The target is an N-acetyltransferase from Gammaproteobacteria.

Target sequence: MSSYTLRFVTFDEIYLAKSWGWLNDVEIKKLTNTPDFTQMQQRAFFDSLPRDDYKVWGMECNDFPIGVVGLKKITSSSAEYFGYIGEKNYWGKGLFTSILDFIRLEAKRLDINLIYLNVCSDNQRAIRAYQREGFIVSTQRDDLIEMTMRVA

Starting minibinder sequence: MPATLLSRTYTYEYDEDGNVVGMTAHIELDVEPNDPDDPFYIDNEFDDYFEEEYGDEYRRARRRRRRR

Computed backbone of the complex, before any changes:
């Protein structure tokens, strides 16, 4: 029996420090399409918060920081989903459905009716996983597929 | 052996007006799962800021990363 308690918390200095480690991992850099960056650049990002069109949370599982989730390019009707699990031993645990339930709750609080994402066209496993969660393919541009999900 | 979902429940935090302001997910499975096809990873937290700050140079760097 495995038990997970997943919480969504303020993205603070703890998560800034953890994300340095996560996003400098070669595998995670590839999965998140993250170019090389410096600590100065990361600090500048953090100091730019809060922003009206952007929200970010830390994800905590069993009292342990595991990743980041958020919404960017927030308008009166739509936002783009982003996120990753940085702690690899929490991959493959079925957490994504609950992460999306949190994002749908936040979208409702923001009065948004559309969530979208962009995924590489050759990542068919991710596309199928997003389709299972209610995303549908909208458009394709170059090597990226845009998928959308309506929020009631 | 594939994991079987036993339960997925949510507890909510409310403010004084009754609005939901937090969510905690409680997930129970019969065995420890390890599904390699469950990787929901899209972008990093600073992507939007770097696009604004560094413009086309950042966008090109991201395209190169994707094609590697």
């Amino acid at each position: 029996m495995s038990s997970y308690t997943l919480r969504f918390v303020t993205f603070d200095e703890i998560y800034l420090a953890k994300s340095w480690g996560w996003l400098n991992d070669v595998e995670i850099k590839k999965l998140t399409n993250t170019p090389d960056f410096t600590q100065m650049q990361q600090r500048a990002f953090f100091d730019s918060l809060p922003r009206d069109d952007y929200k970010v949370w830390g994800m905590e599982c069993n009292d342990f920081p595991i990743g980041v989730v958020g919404l960017k390019k927030i308008t009166s009707s739509s936002a783009e989903y982003f996120g990753y699990i940085g702690e690899k031993n929490y991959w493959g645990k079925g957490l994504f459905t609950s992460i999306l339930d949190f994002i749908r709750l936040e979208a409702k609080r923001l009065d948004i009716n559309l969530i979208y994402l962009n995924v590489c066209s050759d990542n068919q496993r991710a596309i199928r996983a997003y389709q299972r969660e209610g995303f549908i393919v909208s458009t394709q541009r170059d090597d990226l597929i845009e998928m959308t999900m309506r929020v009631a | 052996m594939p994991a079987t979902l036993l339960s997925r429940t949510y507890t909510y935090e409310y403010d004084e007006d009754g609005n939901v302001v937090g969510m905690t997910a409680h997930i129970e499975l019969d065995v420890e799962p390890n599904d390699p096809d469950d990787p929901f990873y899209i972008d990093n937290e600073f992507d939007d800021y770097f696009e604004e700050e560094y413009g086309d140079e950042y966008r090109r760097a991201r395209r190169r990363r994707r094609r590697r």

All complexes here are modelled, and the binding outcomes drawn from them are predictions, not measurements.

What happens when the binder's loop takes the change Asp43 to His? Predicted binding is about the same, so the starting design remains the running best. Histidine gives up a salt bridge with target Lys72, but removes a like charge beside Glu80 and gains a backbone hydrogen bond with Gly83. These effects may cancel.

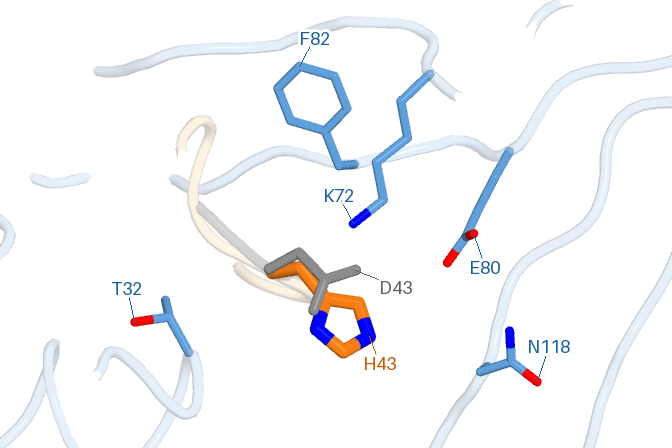
Asp43 to His near target Lys72 and Glu80, with the old side chain gray, the new one orange and target residues blue. Each close-up shows one of several predicted models, with close polar atoms joined by dashes; a bond that most other predictions lack is treated as absent in the text.

What about Asp38 to Glu, in the same loop? This design is predicted to bind better and becomes the running best. Aspartate hydrogen-bonds to the backbone of target Lys93 and Gly94, whereas glutamate reaches the whole stretch from Gly92 to Phe96. Its extra carbon probably seats the carboxylate better among the backbone amides.

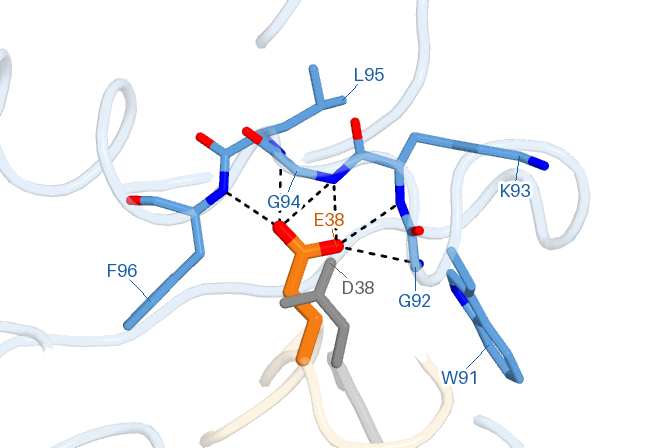
Asp38 to Glu beside target Trp91 through Phe96.

Does Tyr49 to Phe, in the binder's first helix, make a difference? The prediction hardly moves, and tyrosine stays. Both rings rest on target Ala44, Phe45 and Ser48, suggesting that the hydroxyl adds little.

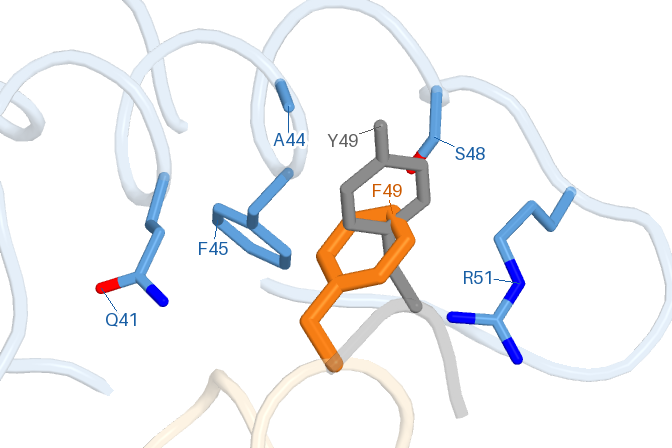
Tyr49 to Phe near target Ala44, Phe45 and Ser48.

How does the loop change Asp43 to Ser fare? It is predicted to bind about as well and is not kept. Serine retains the backbone bond with target Gly83. Like histidine, it sheds both the attraction to target Lys72 and the repulsion from Glu80, apparently an even trade.

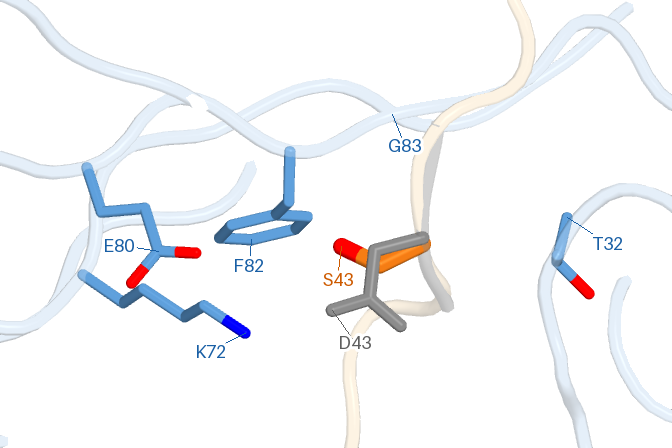
Asp43 to Ser near target Lys72, Glu80 and Gly83.

And Tyr49 to Gly? Predicted binding is again level, leaving the running best in place. Glycine makes no lasting contact with the target, so the ring's packing against target Ala44, Phe45 and Ser48 seems dispensable.

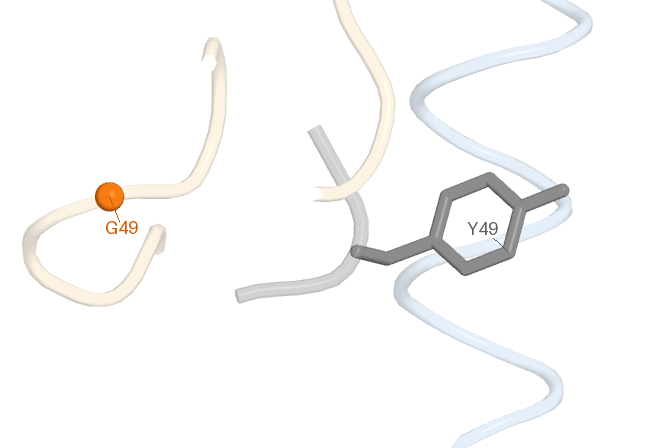
Tyr49 to Gly, with the old binder laid onto the new pose.

What comes of Val20 to Asn, in the loop between the binder's strands? The design is predicted to bind worse and is dropped. Valine touches target Leu105 and bonds to Arg109 through its backbone, while asparagine engages only Arg109. Farther away, binder Asp43 and Asn44 lose hydrogen bonds to the target backbone, so the cost may not be local.

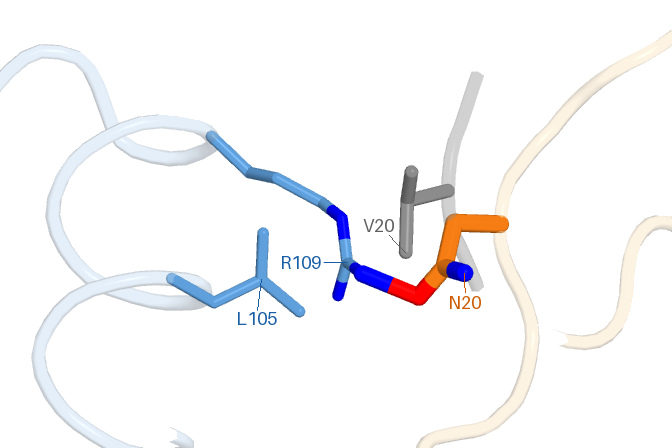
Val20 to Asn near target Leu105 and Arg109.

What if loop residue Glu32 goes to Asp, along with Arg65 to Ile in the second helix? The pair is predicted to bind better, and both changes carry forward. Aspartate preserves the hydrogen bonds to target Ser2 and Tyr4 and the salt bridge with Lys93. Where arginine only grazes target Asn33, isoleucine lies against Asn33, Thr34 and Pro35. That packing may help, but this step cannot separate the two changes.

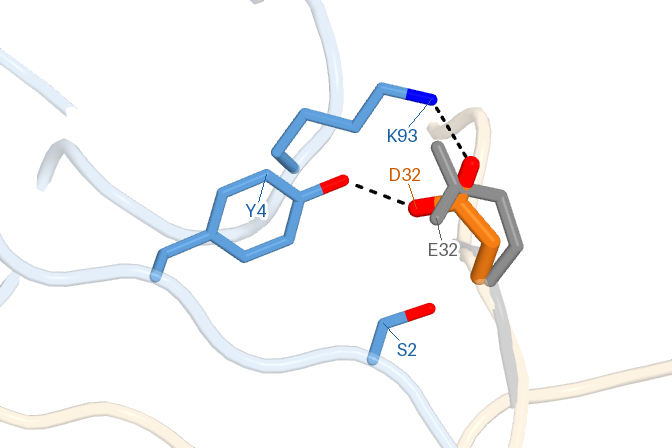
Glu32 to Asp near target Ser2, Tyr4 and Lys93.

How do Thr24 to Trp, on the second strand, and Ile42 to Ser, in the long loop, work together? They leave predicted binding much as it is, and neither is kept. Tryptophan adds target Thr5 to the existing contact with Arg7. Serine holds the backbone bond with target Gly83 but loses isoleucine's packing on residues including Tyr81, Val119 and Tyr130. A gain may offset a loss, or both may be small.

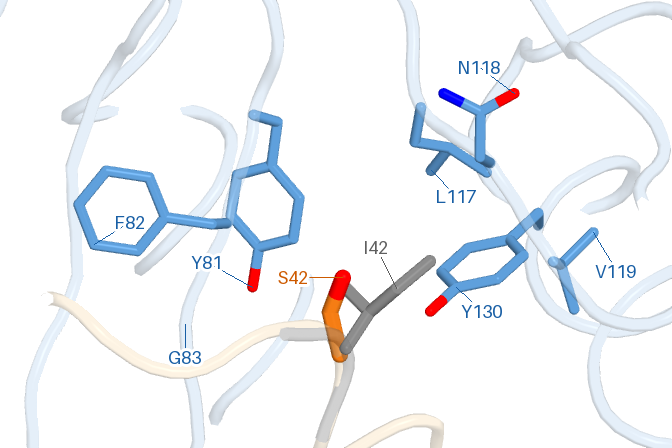
Ile42 to Ser near target Tyr81, Gly83, Val119 and Tyr130.

What does the loop change Pro39 to Phe do? It ties with the running best in the prediction, so proline stays. Proline sits on target Phe96, Ala126, Ala129 and Tyr130, while phenylalanine meets Leu31, Asn123, Arg125 and Ala126. Binder Asp37 loses its salt bridge with target Arg125 as new hydrogen bonds form nearby, plausibly an even exchange.

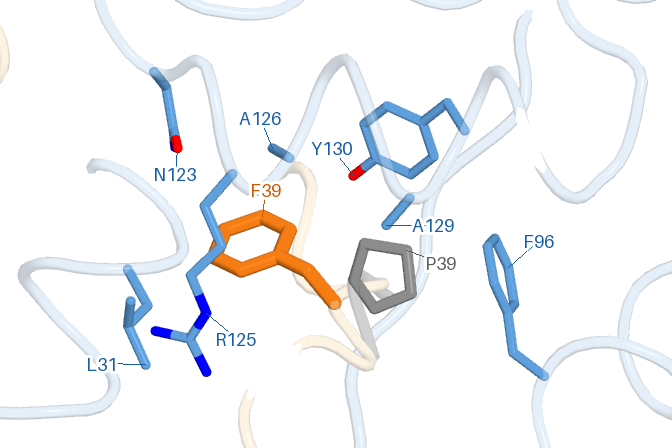
Pro39 to Phe near target Leu31, Phe96, Arg125 and Tyr130.

What follows from Val20 to Glu with Glu45 to Met, both in loops? Binding is predicted to be far worse, and the pair is discarded. Glu20 trades packing on target Leu105 for a salt bridge with Arg109, close to the negative Glu106. Met45 fills glutamate's largely aromatic pocket but loses the hydrogen bonds to target Ser19 and Tyr84. Leaving those hydroxyls unpartnered may be costly, though either change could contribute.

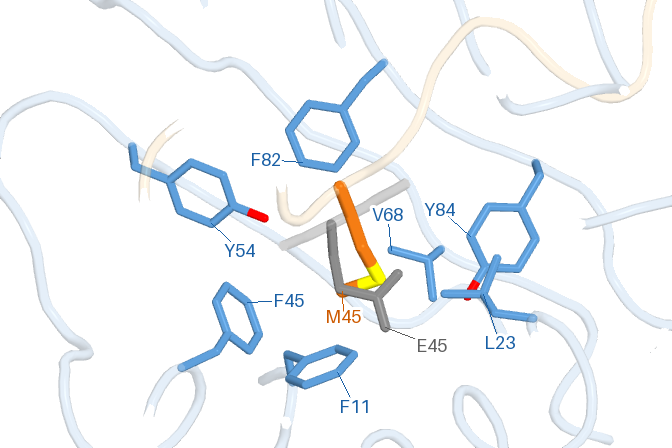
Glu45 to Met among target Phe11, Phe45, Phe82 and Tyr84.

Where do Asp37 to Ser and Ile42 to Asn leave the design? It is predicted to bind worse, so neither loop change survives. Serine loses the salt bridge with target Arg125. Asparagine only brushes isoleucine's pocket and lacks the backbone bond with target Gly83. The earlier Ser42 keeps that bond, so losing it may matter more than losing bulk, although the paired changes leave this uncertain.

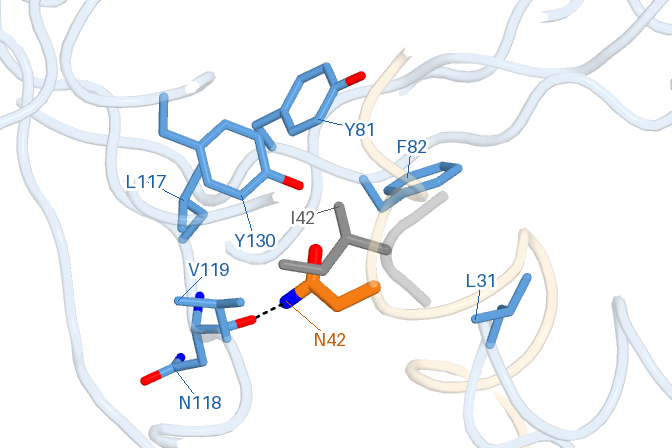
Ile42 to Asn near target Tyr81, Phe82, Leu117 and Tyr130.

How about Pro36 to Ala with Glu45 to Asp, in that same loop? The prediction is for worse binding, and the running best stands. Either residue at binder position 36 merely skims target Arg125. Aspartate loses the hydrogen bonds to target Ser19 and Tyr84 and most of the pocket packing, suggesting that it has the charge but lacks the reach.

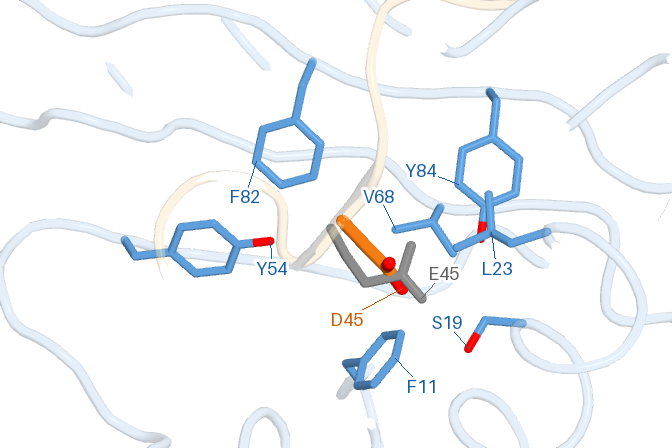
Glu45 to Asp near target Ser19, Val68 and Tyr84.

What is the effect of Val20 to Gln with Glu45 to Phe? This pair is predicted to bind far worse and is set aside. Glutamine makes only glancing contact with target Leu105 and Arg109. Phenylalanine packs widely in the pocket but cannot replace the hydrogen bonds to target Ser19 and Tyr84. Hydrophobic bulk looks a poor substitute, though, as with methionine, binder position 20 changes too.

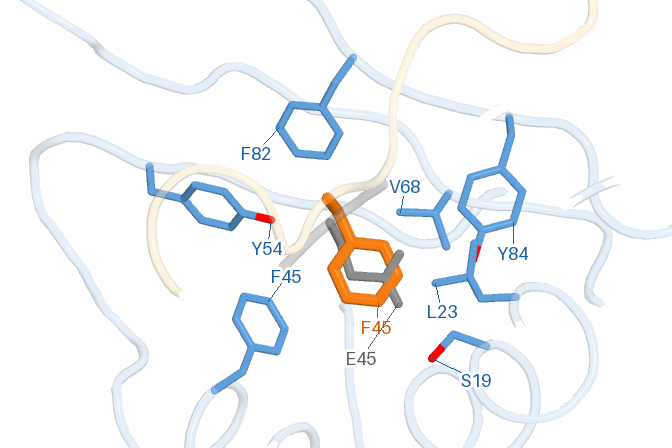
Glu45 to Phe among target Ser19, Leu23, Phe82 and Tyr84.

What if Glu38 to Asp is combined with Asn44 to Leu, further along the loop? The result is predicted to bind worse and is not adopted. Aspartate gives up the bonds to the backbone of target Gly92, Leu95 and Phe96. Leucine gains packing but loses a hydrogen bond to target Thr34. Undoing the earlier improvement probably contributes, while leucine's own effect is unclear.

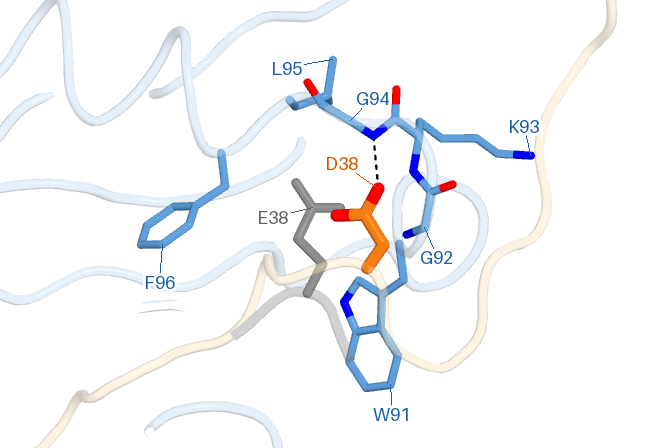
Glu38 to Asp beside target Trp91 through Phe96.

Do Asp30 to Tyr and Pro33 to Asp, just past the second strand, shift anything? Predicted binding holds steady, and the running best is unchanged. Backbone hydrogen bonds to target Met1 and Lys93 give way to faint contacts. Binder Leu29 and Asn34 pick up contacts with target Lys93, which may compensate.

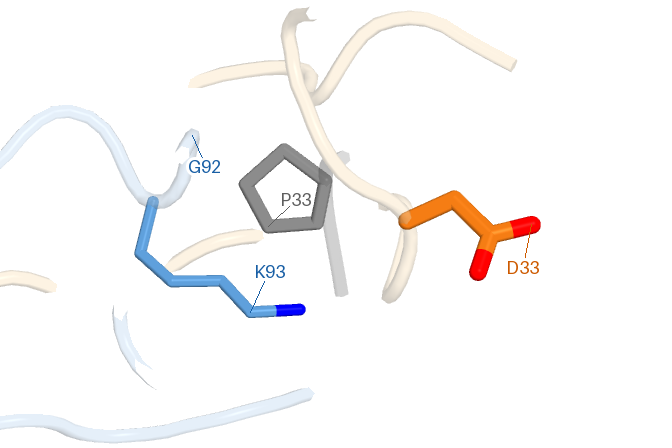
Pro33 to Asp near target Gly92 and Lys93.

How does Val20 to Pro compare? It is predicted to bind about equally, and valine stays. Proline keeps the backbone hydrogen bond to target Arg109 without resting on Leu105. Lost packing alone is therefore unlikely to explain the asparagine result. The backbone bond, absent with asparagine, glutamate and glutamine, may matter more.

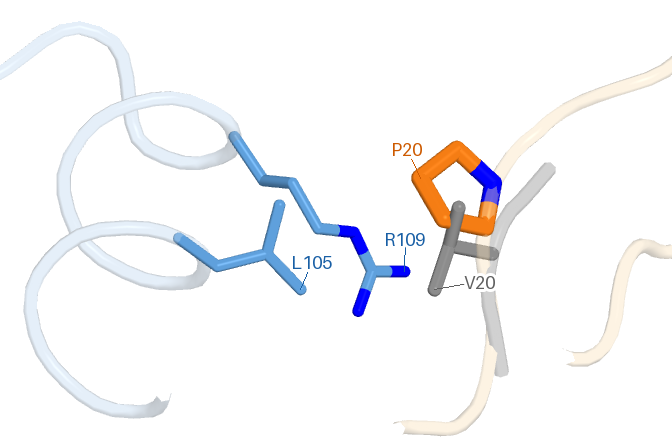
Val20 to Pro near target Leu105 and Arg109.

What about Tyr10 to Pro, on the first strand, with Glu45 to Gln? Worse binding is predicted, and both are dropped. Proline loses tyrosine's hydrogen bonds and packing with target Ser98 and Asp101, and may distort the strand. Glutamine reproduces glutamate's contacts, which points toward proline as the cause, though the missing charge could also count.

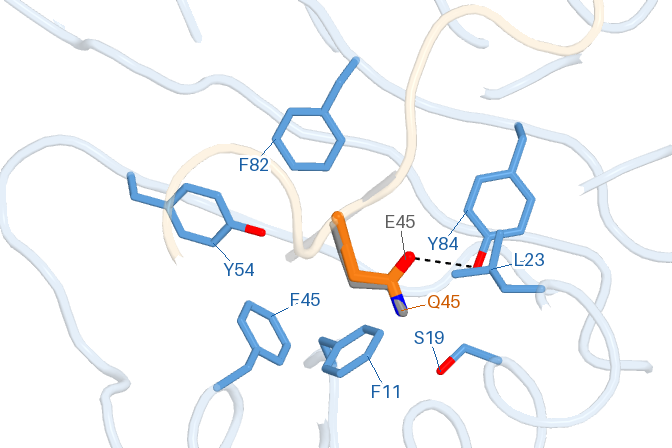
Glu45 to Gln near target Ser19, Tyr54 and Tyr84.

What happens with Leu29 to Trp, on the second strand, and Phe50 to Met, in the first helix? The design is predicted to bind far better and becomes the running best. Tryptophan keeps the backbone pairing with target Ser2 and the packing on Tyr4, while also lying against Lys93 and hydrogen-bonding to its backbone. Methionine touches target Gln41 as phenylalanine does, and binder Tyr54 gains a hydrogen bond to that residue. The indole's broad face and NH donor offer a plausible explanation, but neither change is tested alone.

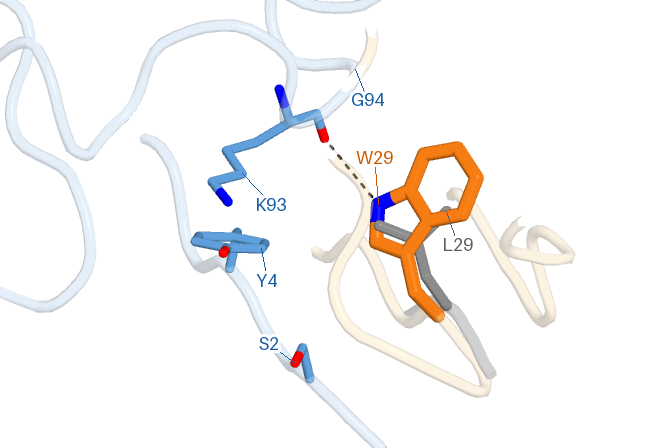
Leu29 to Trp near target Ser2, Tyr4 and Lys93.

And Phe46 to Val with Arg62 to Gln, one in each helix? Together they are predicted to bind worse and are not kept. Valine still meets target Phe37 and Phe45 but no longer reaches Leu23 or Thr34. Glutamine bonds to target Asn33 but loses arginine's hold on the Thr32 backbone and on Pro35. Either shorter side chain could be responsible.

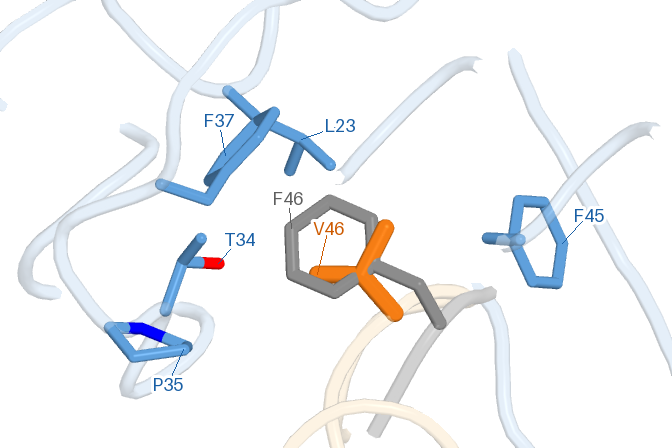
Phe46 to Val near target Leu23, Thr34, Phe37 and Phe45.

Which design is best overall? It carries Leu29 to Trp, Glu32 to Asp, Asp38 to Glu, Phe50 to Met and Arg65 to Ile, and is predicted to bind far better than the start, with a confidently modelled interface.

Final sequence: MPATLLSRTYTYEYDEDGNVVGMTAHIEWDVDPNDPDEPFYIDNEFDDYMEEEYGDEYRRARRRIRRR

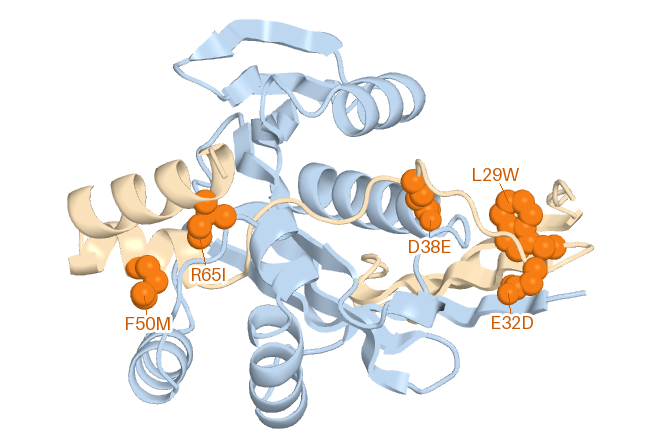
The final complex, with the target pale blue, the binder pale orange and side chains that differ from the start as orange spheres.

What does this target want from a binder? The predictions favor a strand paired with the target's N-terminal strand, followed by a loop with well-placed hydrogen bonds. The clearest preference is glutamate at binder position 38, reaching the backbone of target Gly92 through Phe96. Paired changes suggest a long polar side chain at 45 for target Ser19 and Tyr84, tryptophan at 29 alongside methionine at 50, and isoleucine at 65 alongside aspartate at 32.

They also favor keeping binder Tyr10, Phe46 and Arg62 and the backbone bonds at positions 20 and 42, while 43 and 49 tolerate the substitutions tried. They lean against shortening Glu38 or Glu45, a purely hydrophobic residue at 45, polar replacements at 20, and proline at 10.